# Editing an antibody Fv against RelB

The target is the antitoxin RelB from Escherichia coli.

Target sequence: MGSINLRIDDELKARSYAALEKMGVTPSEALRLMLEYIADNERLPFKQTLLSDEDAELVEIVKERLRNPKPVRVTLDEL

Starting Fv, numbered sequentially along each chain: VH: EVQLVQSGAEVKKPGESLKISCKGSGYGFIFSLVGWVRQMPGKGLEWMGDIFPLFNDITYSEKFKVQVTISADKSISTAYLQWSSLKASDTAMYYCARHDLLASARGYPYSEYWGQGTLVTVSS VL: DIVMTQTPLSLSVTPGQPASISCRSSQSYVGLDGITLLHWYLQKPGQSPQLLIYKVSNRASGVPDRFSGSGSGTDFTLKISRVEAEDVGVYYCSQKVKGVTTFGQGTKVEIK

All structures and effects on binding described here are computed predictions, not measurements.

## The CDR3 loops and the RelB helix

The first mutant, heavy A105->Y, is predicted to destabilize the complex. This CDR-H3 alanine sits against E29, R32 and L33 on a RelB helix, where a tyrosine ring probably lacks room, though the mutant has no reliable pose. The starting Fv remains the template, meaning the best design so far, on which each mutant is built.

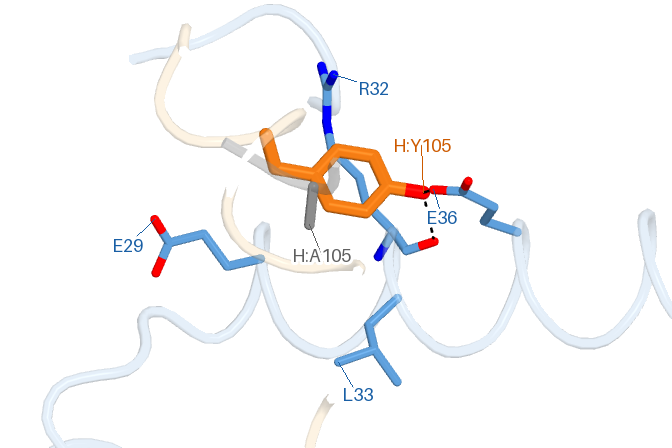
Heavy A105->Y beside RelB E29, R32, L33 and E36, with the old side chain gray, the new one orange and target residues blue. Only one of the repeated predictions is pictured each time, with dashes for its possible hydrogen bonds; the discussion ignores those that don't recur across predictions.

Heavy F31->M + heavy A105->V leaves predicted affinity about the same. In CDR-H1, F31 covers RelB M23, V25 and L33. Both replacements stay nonpolar, which may be why they are tolerated, but their contacts are uncertain. Neither is kept.

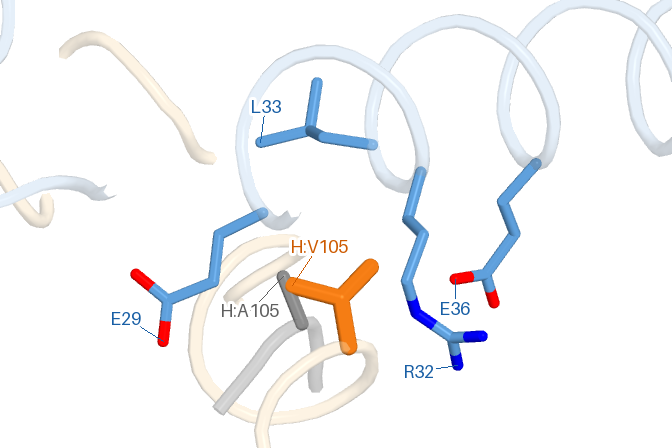
Heavy A105->V near RelB E29, R32, L33 and E36, with the old binder overlaid on the new pose.

Light G99->N is level with the template by the score and is not adopted. This CDR-L3 glycine only grazes RelB D40 and N41, and the model cannot say whether the new amide finds a partner.

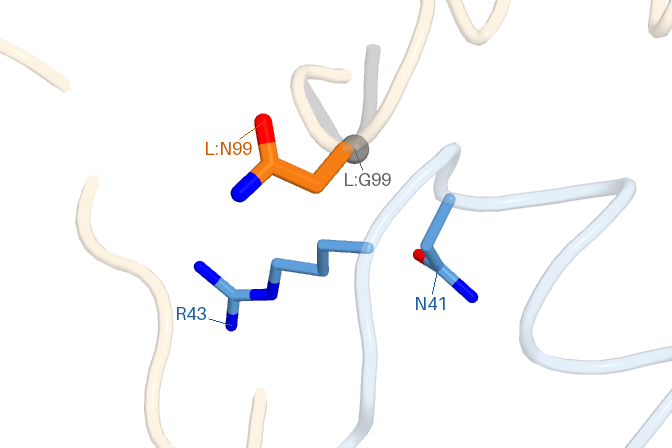
Light G99->N near RelB N41 and R43, with the old binder overlaid on the new pose.

Heavy A105->N + heavy G107->D is less likely to bind, by the model, and is dropped. Heavy G107 has no regular partner, and the mutant's placement is unclear. A polar amide beside RelB L33 could be costly, as could losing a flexible glycine from the loop.

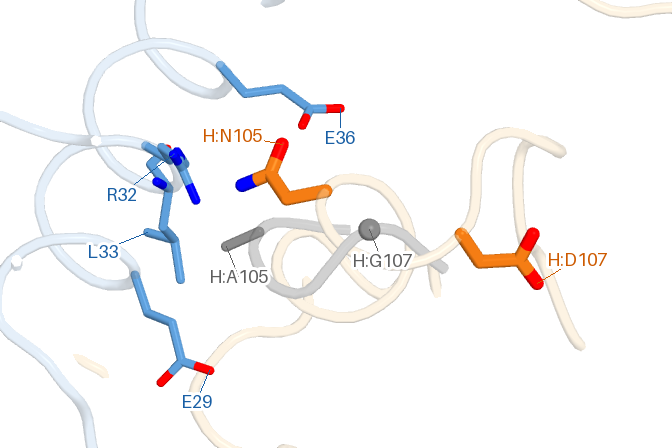
Heavy A105->N + heavy G107->D with RelB E29, R32, L33 and E36.

## CDR-H2, CDR-H3 and their surroundings

Heavy F52->L + heavy S104->R is predicted to stabilize the complex and becomes the template. In CDR-H2, F52 touches RelB L33, Y37 and P45, whereas leucine retains only Y37. In CDR-H3, S104 just reaches RelB E36, while the longer, positive arginine lies along it and forms salt bridges to both E36 and D40, a helical turn apart.

Nearby, heavy D57 settles against RelB Y37 and light K98 against RelB E42, while heavy H99 and light K96 lose hydrogen bonds. The salt bridges are an appealing explanation, but this pair does not separate the two edits.

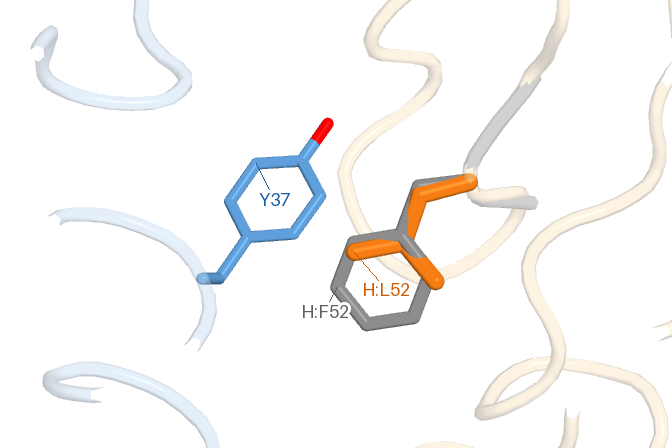
Heavy F52->L beside RelB Y37, with the old binder overlaid on the new pose.

Heavy N56->S + light T36->S makes no clear difference to predicted affinity, so the template stands. These CDR-H2 and CDR-L1 positions have no persistent contact before or after, although light L32 now meets RelB A39.

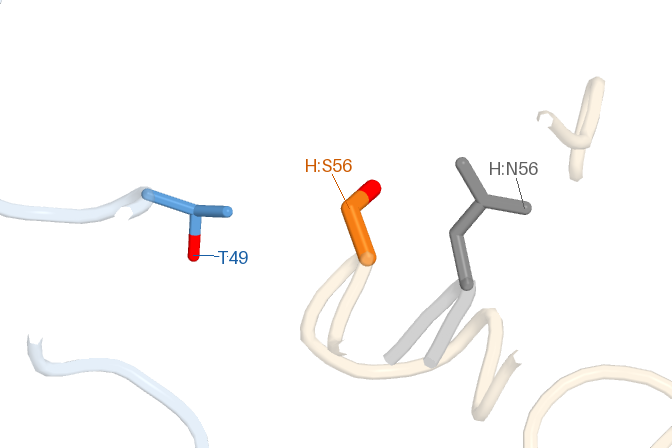
Heavy N56->S with RelB T49.

With heavy A105->S + light K98->G, predicted affinity decreases sharply, and both edits are discarded. No dependable pose emerges. Serine would bring a hydroxyl close to RelB L33, and glycine removes the side chain resting on RelB E42, so either could be responsible.

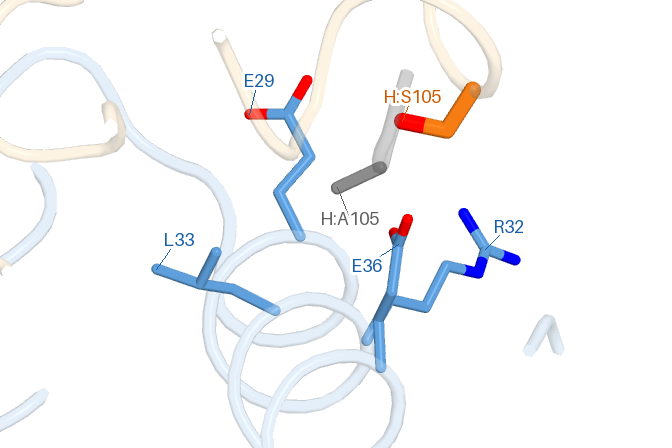
Heavy A105->S with RelB E29, R32, L33 and E36.

Heavy I58->Q is superior by the score and is carried forward. The CDR-H2 isoleucine only brushes RelB R43, whereas the glutamine residue hydrogen-bonds to it through its backbone. Heavy F55 also gains contact with RelB L33 and Y37. Since the new bond uses the main chain, the benefit may lie in how the loop sits.

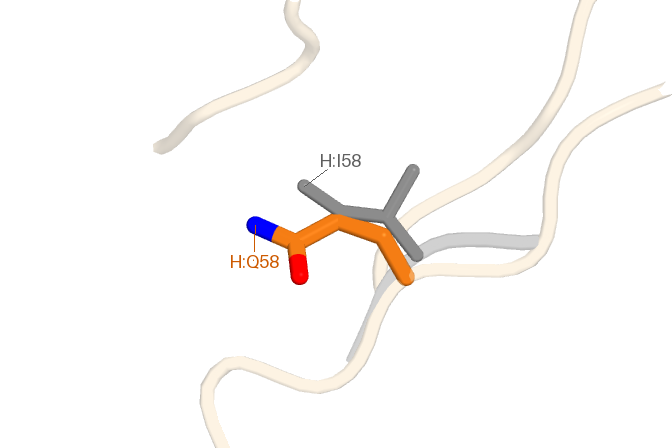
Heavy I58->Q, with no RelB residue close enough to draw.

Heavy Y108->L + light T101->D is about as likely to bind as the template, by the model, and is set aside. Neither CDR3 position engages RelB in either form. Heavy N56 gains hydrogen bonding to RelB T49 while heavy Q58 loses its bond to RelB R43, among shifts that may cancel out.

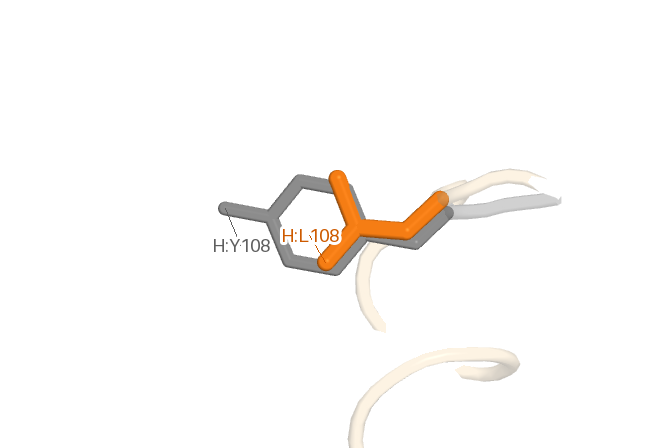
Heavy Y108->L, with the old binder overlaid on the new pose and no RelB residue in range.

Heavy I30->Y + heavy R104->K is predicted to destabilize the complex severely and is rejected. In CDR-H1, I30 skims RelB M23, and tyrosine adds bulk there. Lysine keeps the charge facing RelB E36 and D40 but lacks arginine's broad hydrogen-bonding head. The pose is unresolved, and neither edit can be singled out.

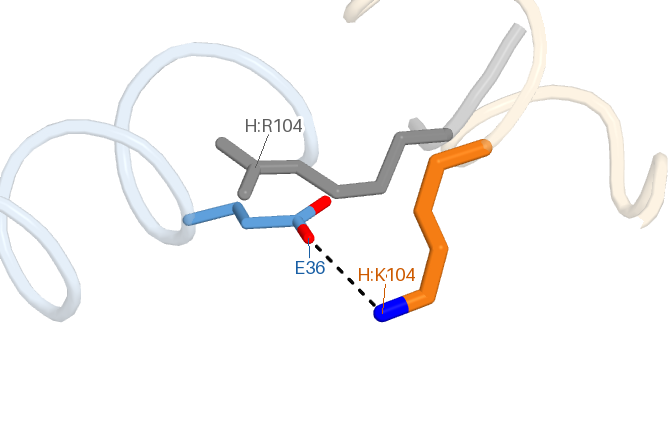
Heavy R104->K near RelB E36, with the old binder overlaid on the new pose.

Heavy Q58->I + heavy Y108->L is probably inferior by the score, so the template holds. The backbone bond to RelB R43 disappears, heavy F55 leaves RelB L33 and Y37, and heavy L108 finds no steady partner. Despite new contacts elsewhere, this undoes what accompanied the glutamine, which tentatively supports its value.

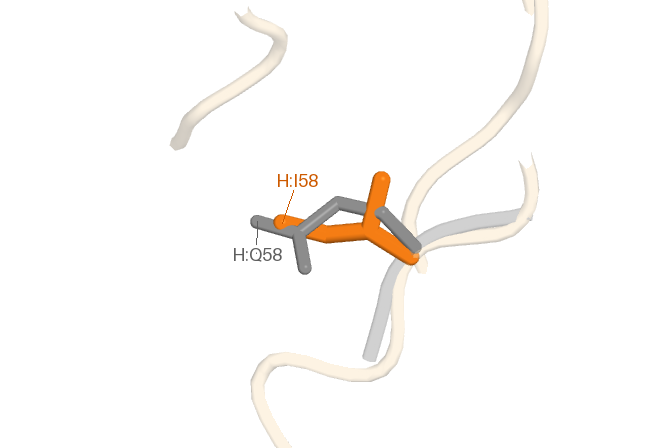
Heavy Q58->I, with the old binder overlaid on the new pose and no RelB residue in range.

## Around RelB E36, D40 and E42

Light L32->I leaves predicted stability essentially unchanged and is not kept. Both isomers rest against RelB E42 from CDR-L1, suggesting that this contact is indifferent to where the side chain branches.

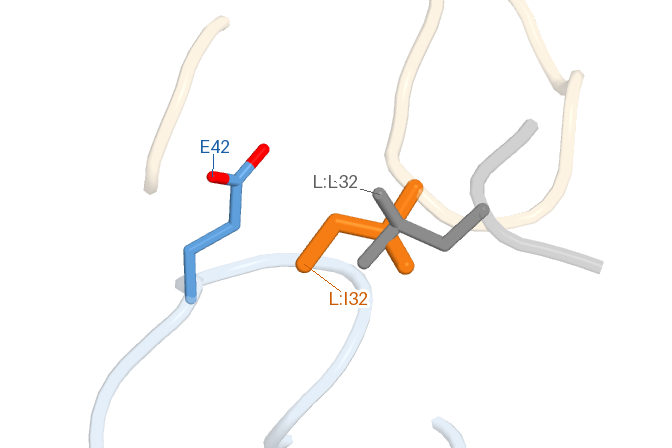
Light L32->I beside RelB E42.

Light K98->I roughly ties with the template by the score, and lysine stays. Isoleucine leans on RelB E42 just as lysine does. The lysine therefore seems to contribute through its aliphatic stem more than its charge, even next to a glutamate.

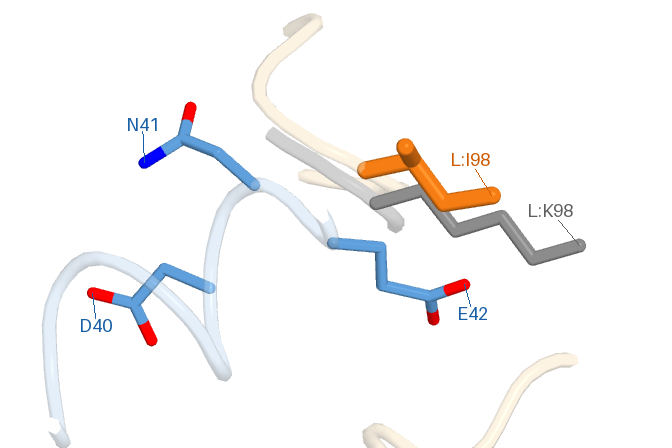
Light K98->I with RelB D40, N41 and E42.

With the reversion heavy R104->S, predicted affinity hardly moves. A serine hydrogen bond to RelB E36 replaces the salt bridges to E36 and D40, while heavy D57 and Q58 pick up RelB K47, perhaps in compensation. Arginine stays in the template but looks dispensable in this background, which argues against crediting the earlier gain to its salt bridges alone.

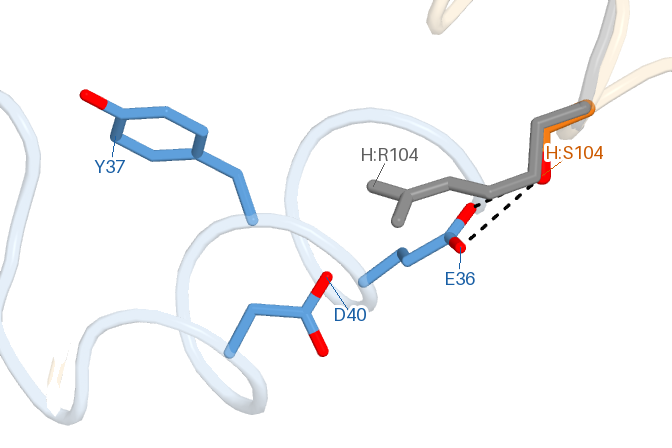
Heavy R104->S with RelB E36, Y37 and D40.

## The hydrophobic patch and its rim

Heavy L101->V is far less likely to bind, by the model, so leucine is retained. It reaches from CDR-H3 onto RelB L33 and Y37, neighbours on one face of the helix. The shorter, beta-branched valine presumably cannot fill that space, though there is no trustworthy pose to confirm it.

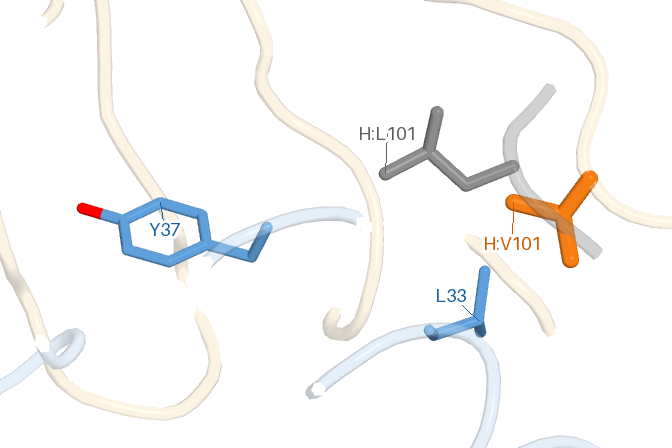
Heavy L101->V beside RelB L33 and Y37.

Light K98->Y is greatly inferior by the score and is dropped. The model cannot place this mutant with confidence. Since lysine and isoleucine both fit against RelB E42, the rigid, bulky ring is a likelier problem than the lost charge.

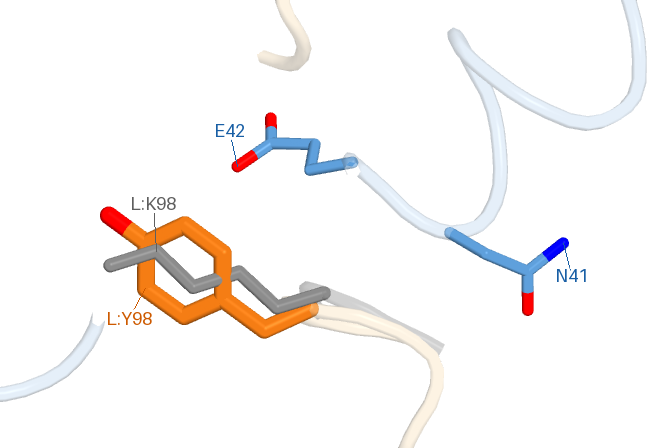
Light K98->Y near RelB N41 and E42, with the old binder overlaid on the new pose.

For heavy R106->K + light D33->Y, predicted affinity decreases steeply, and the template is unchanged. Lysine preserves the CDR-H3 salt bridge to RelB E29 but loses arginine's hydrogen bond to the backbone of RelB G24. In CDR-L1, D33 has a glancing contact with RelB A39, and tyrosine holds none. Heavy F55 also slips off RelB L33 and Y37. The lost hydrogen bond is a plausible cause, but neither edit is tested alone.

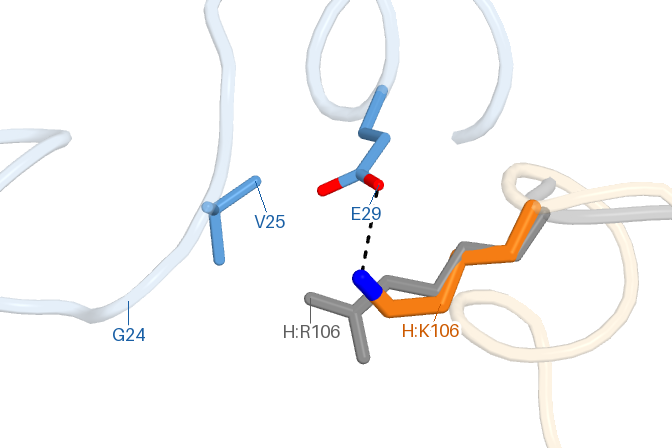
Heavy R106->K with RelB G24, V25 and E29.

Heavy L52->V + heavy F55->R is predicted to destabilize the complex strongly and is discarded. In the template, heavy L52 meets RelB Y37, and heavy F55 spreads over RelB L33, M34, Y37 and P45. The new contacts are uncertain, but shortening one side chain and charging the other probably spoils this nonpolar fit.

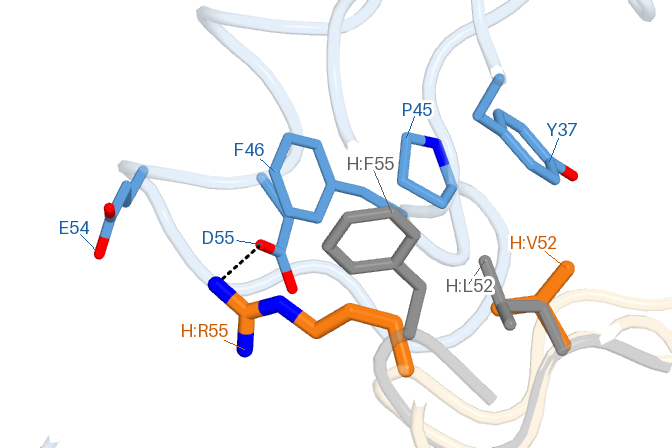
Heavy L52->V + heavy F55->R near RelB Y37, P45, F46, E54 and D55, with the old binder overlaid on the new pose.

With heavy Y108->L + heavy E112->Y, predicted affinity increases, and both edits enter the template. Neither CDR-H3 position contacts RelB steadily before or after, while heavy F55 loses RelB L33 and heavy A105 loses RelB E29, so the contacts do not explain the gain. Heavy Y108->L brings no benefit in its other pairings, which hints at heavy Y112 or the combination.

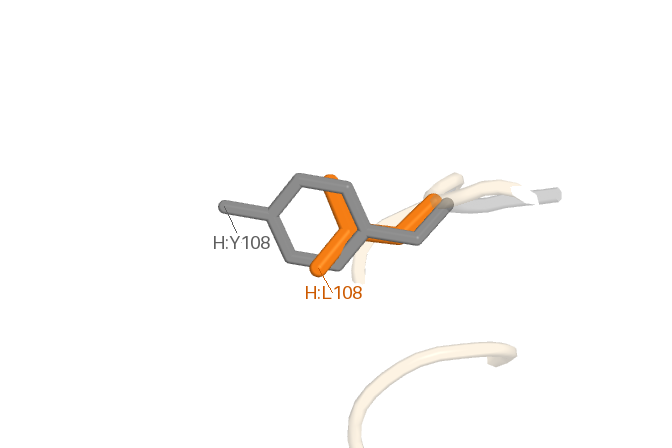
Heavy Y108->L, with no RelB residue close enough to draw.

## The whole interface

The best design carries heavy F52->L + heavy I58->Q + heavy S104->R + heavy Y108->L + heavy E112->Y, with the light chain unchanged. It is far superior to the start by the score, and its interface is predicted with moderate confidence.

Final Fv: VH: EVQLVQSGAEVKKPGESLKISCKGSGYGFIFSLVGWVRQMPGKGLEWMGDILPLFNDQTYSEKFKVQVTISADKSISTAYLQWSSLKASDTAMYYCARHDLLARARGLPYSYYWGQGTLVTVSS VL: DIVMTQTPLSLSVTPGQPASISCRSSQSYVGLDGITLLHWYLQKPGQSPQLLIYKVSNRASGVPDRFSGSGSGTDFTLKISRVEAEDVGVYYCSQKVKGVTTFGQGTKVEIK

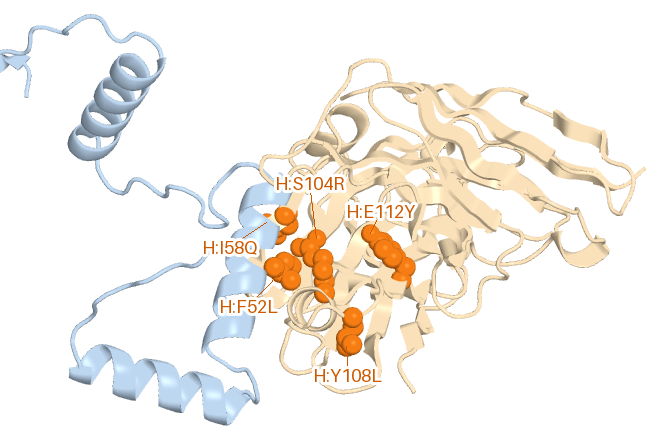
The final complex, with RelB pale blue, the Fv pale orange and side chains that differ from the start as orange spheres.

The predictions favor a nonpolar heavy-chain surface, made of F31, L52, F55, L101 and L102, over RelB M23, V25, L33, M34, Y37 and P45. Leucine at heavy 101 has the clearest support. Heavy 105 appears to suit a small nonpolar residue against RelB R32 and L33.

Around that patch, the favored design offers polar partners. Heavy R106 pairs with RelB E29 and the G24 backbone, while heavy D57, T59 and the Q58 backbone hold RelB R43. Heavy R104 bridges RelB E36 and D40, although serine does about as well. Light Y29 and an aliphatic stem at light 98 meet RelB E42, and the backbone of light 98 and 99 bonds to that of RelB D40.

The predictions disfavor shortening heavy L101 and placing tyrosine at heavy 105 or light 98. On the weaker evidence of paired edits, they also disfavor polar residues at heavy 105, a charge at heavy 55, and lysine in place of either CDR-H3 arginine at the interface.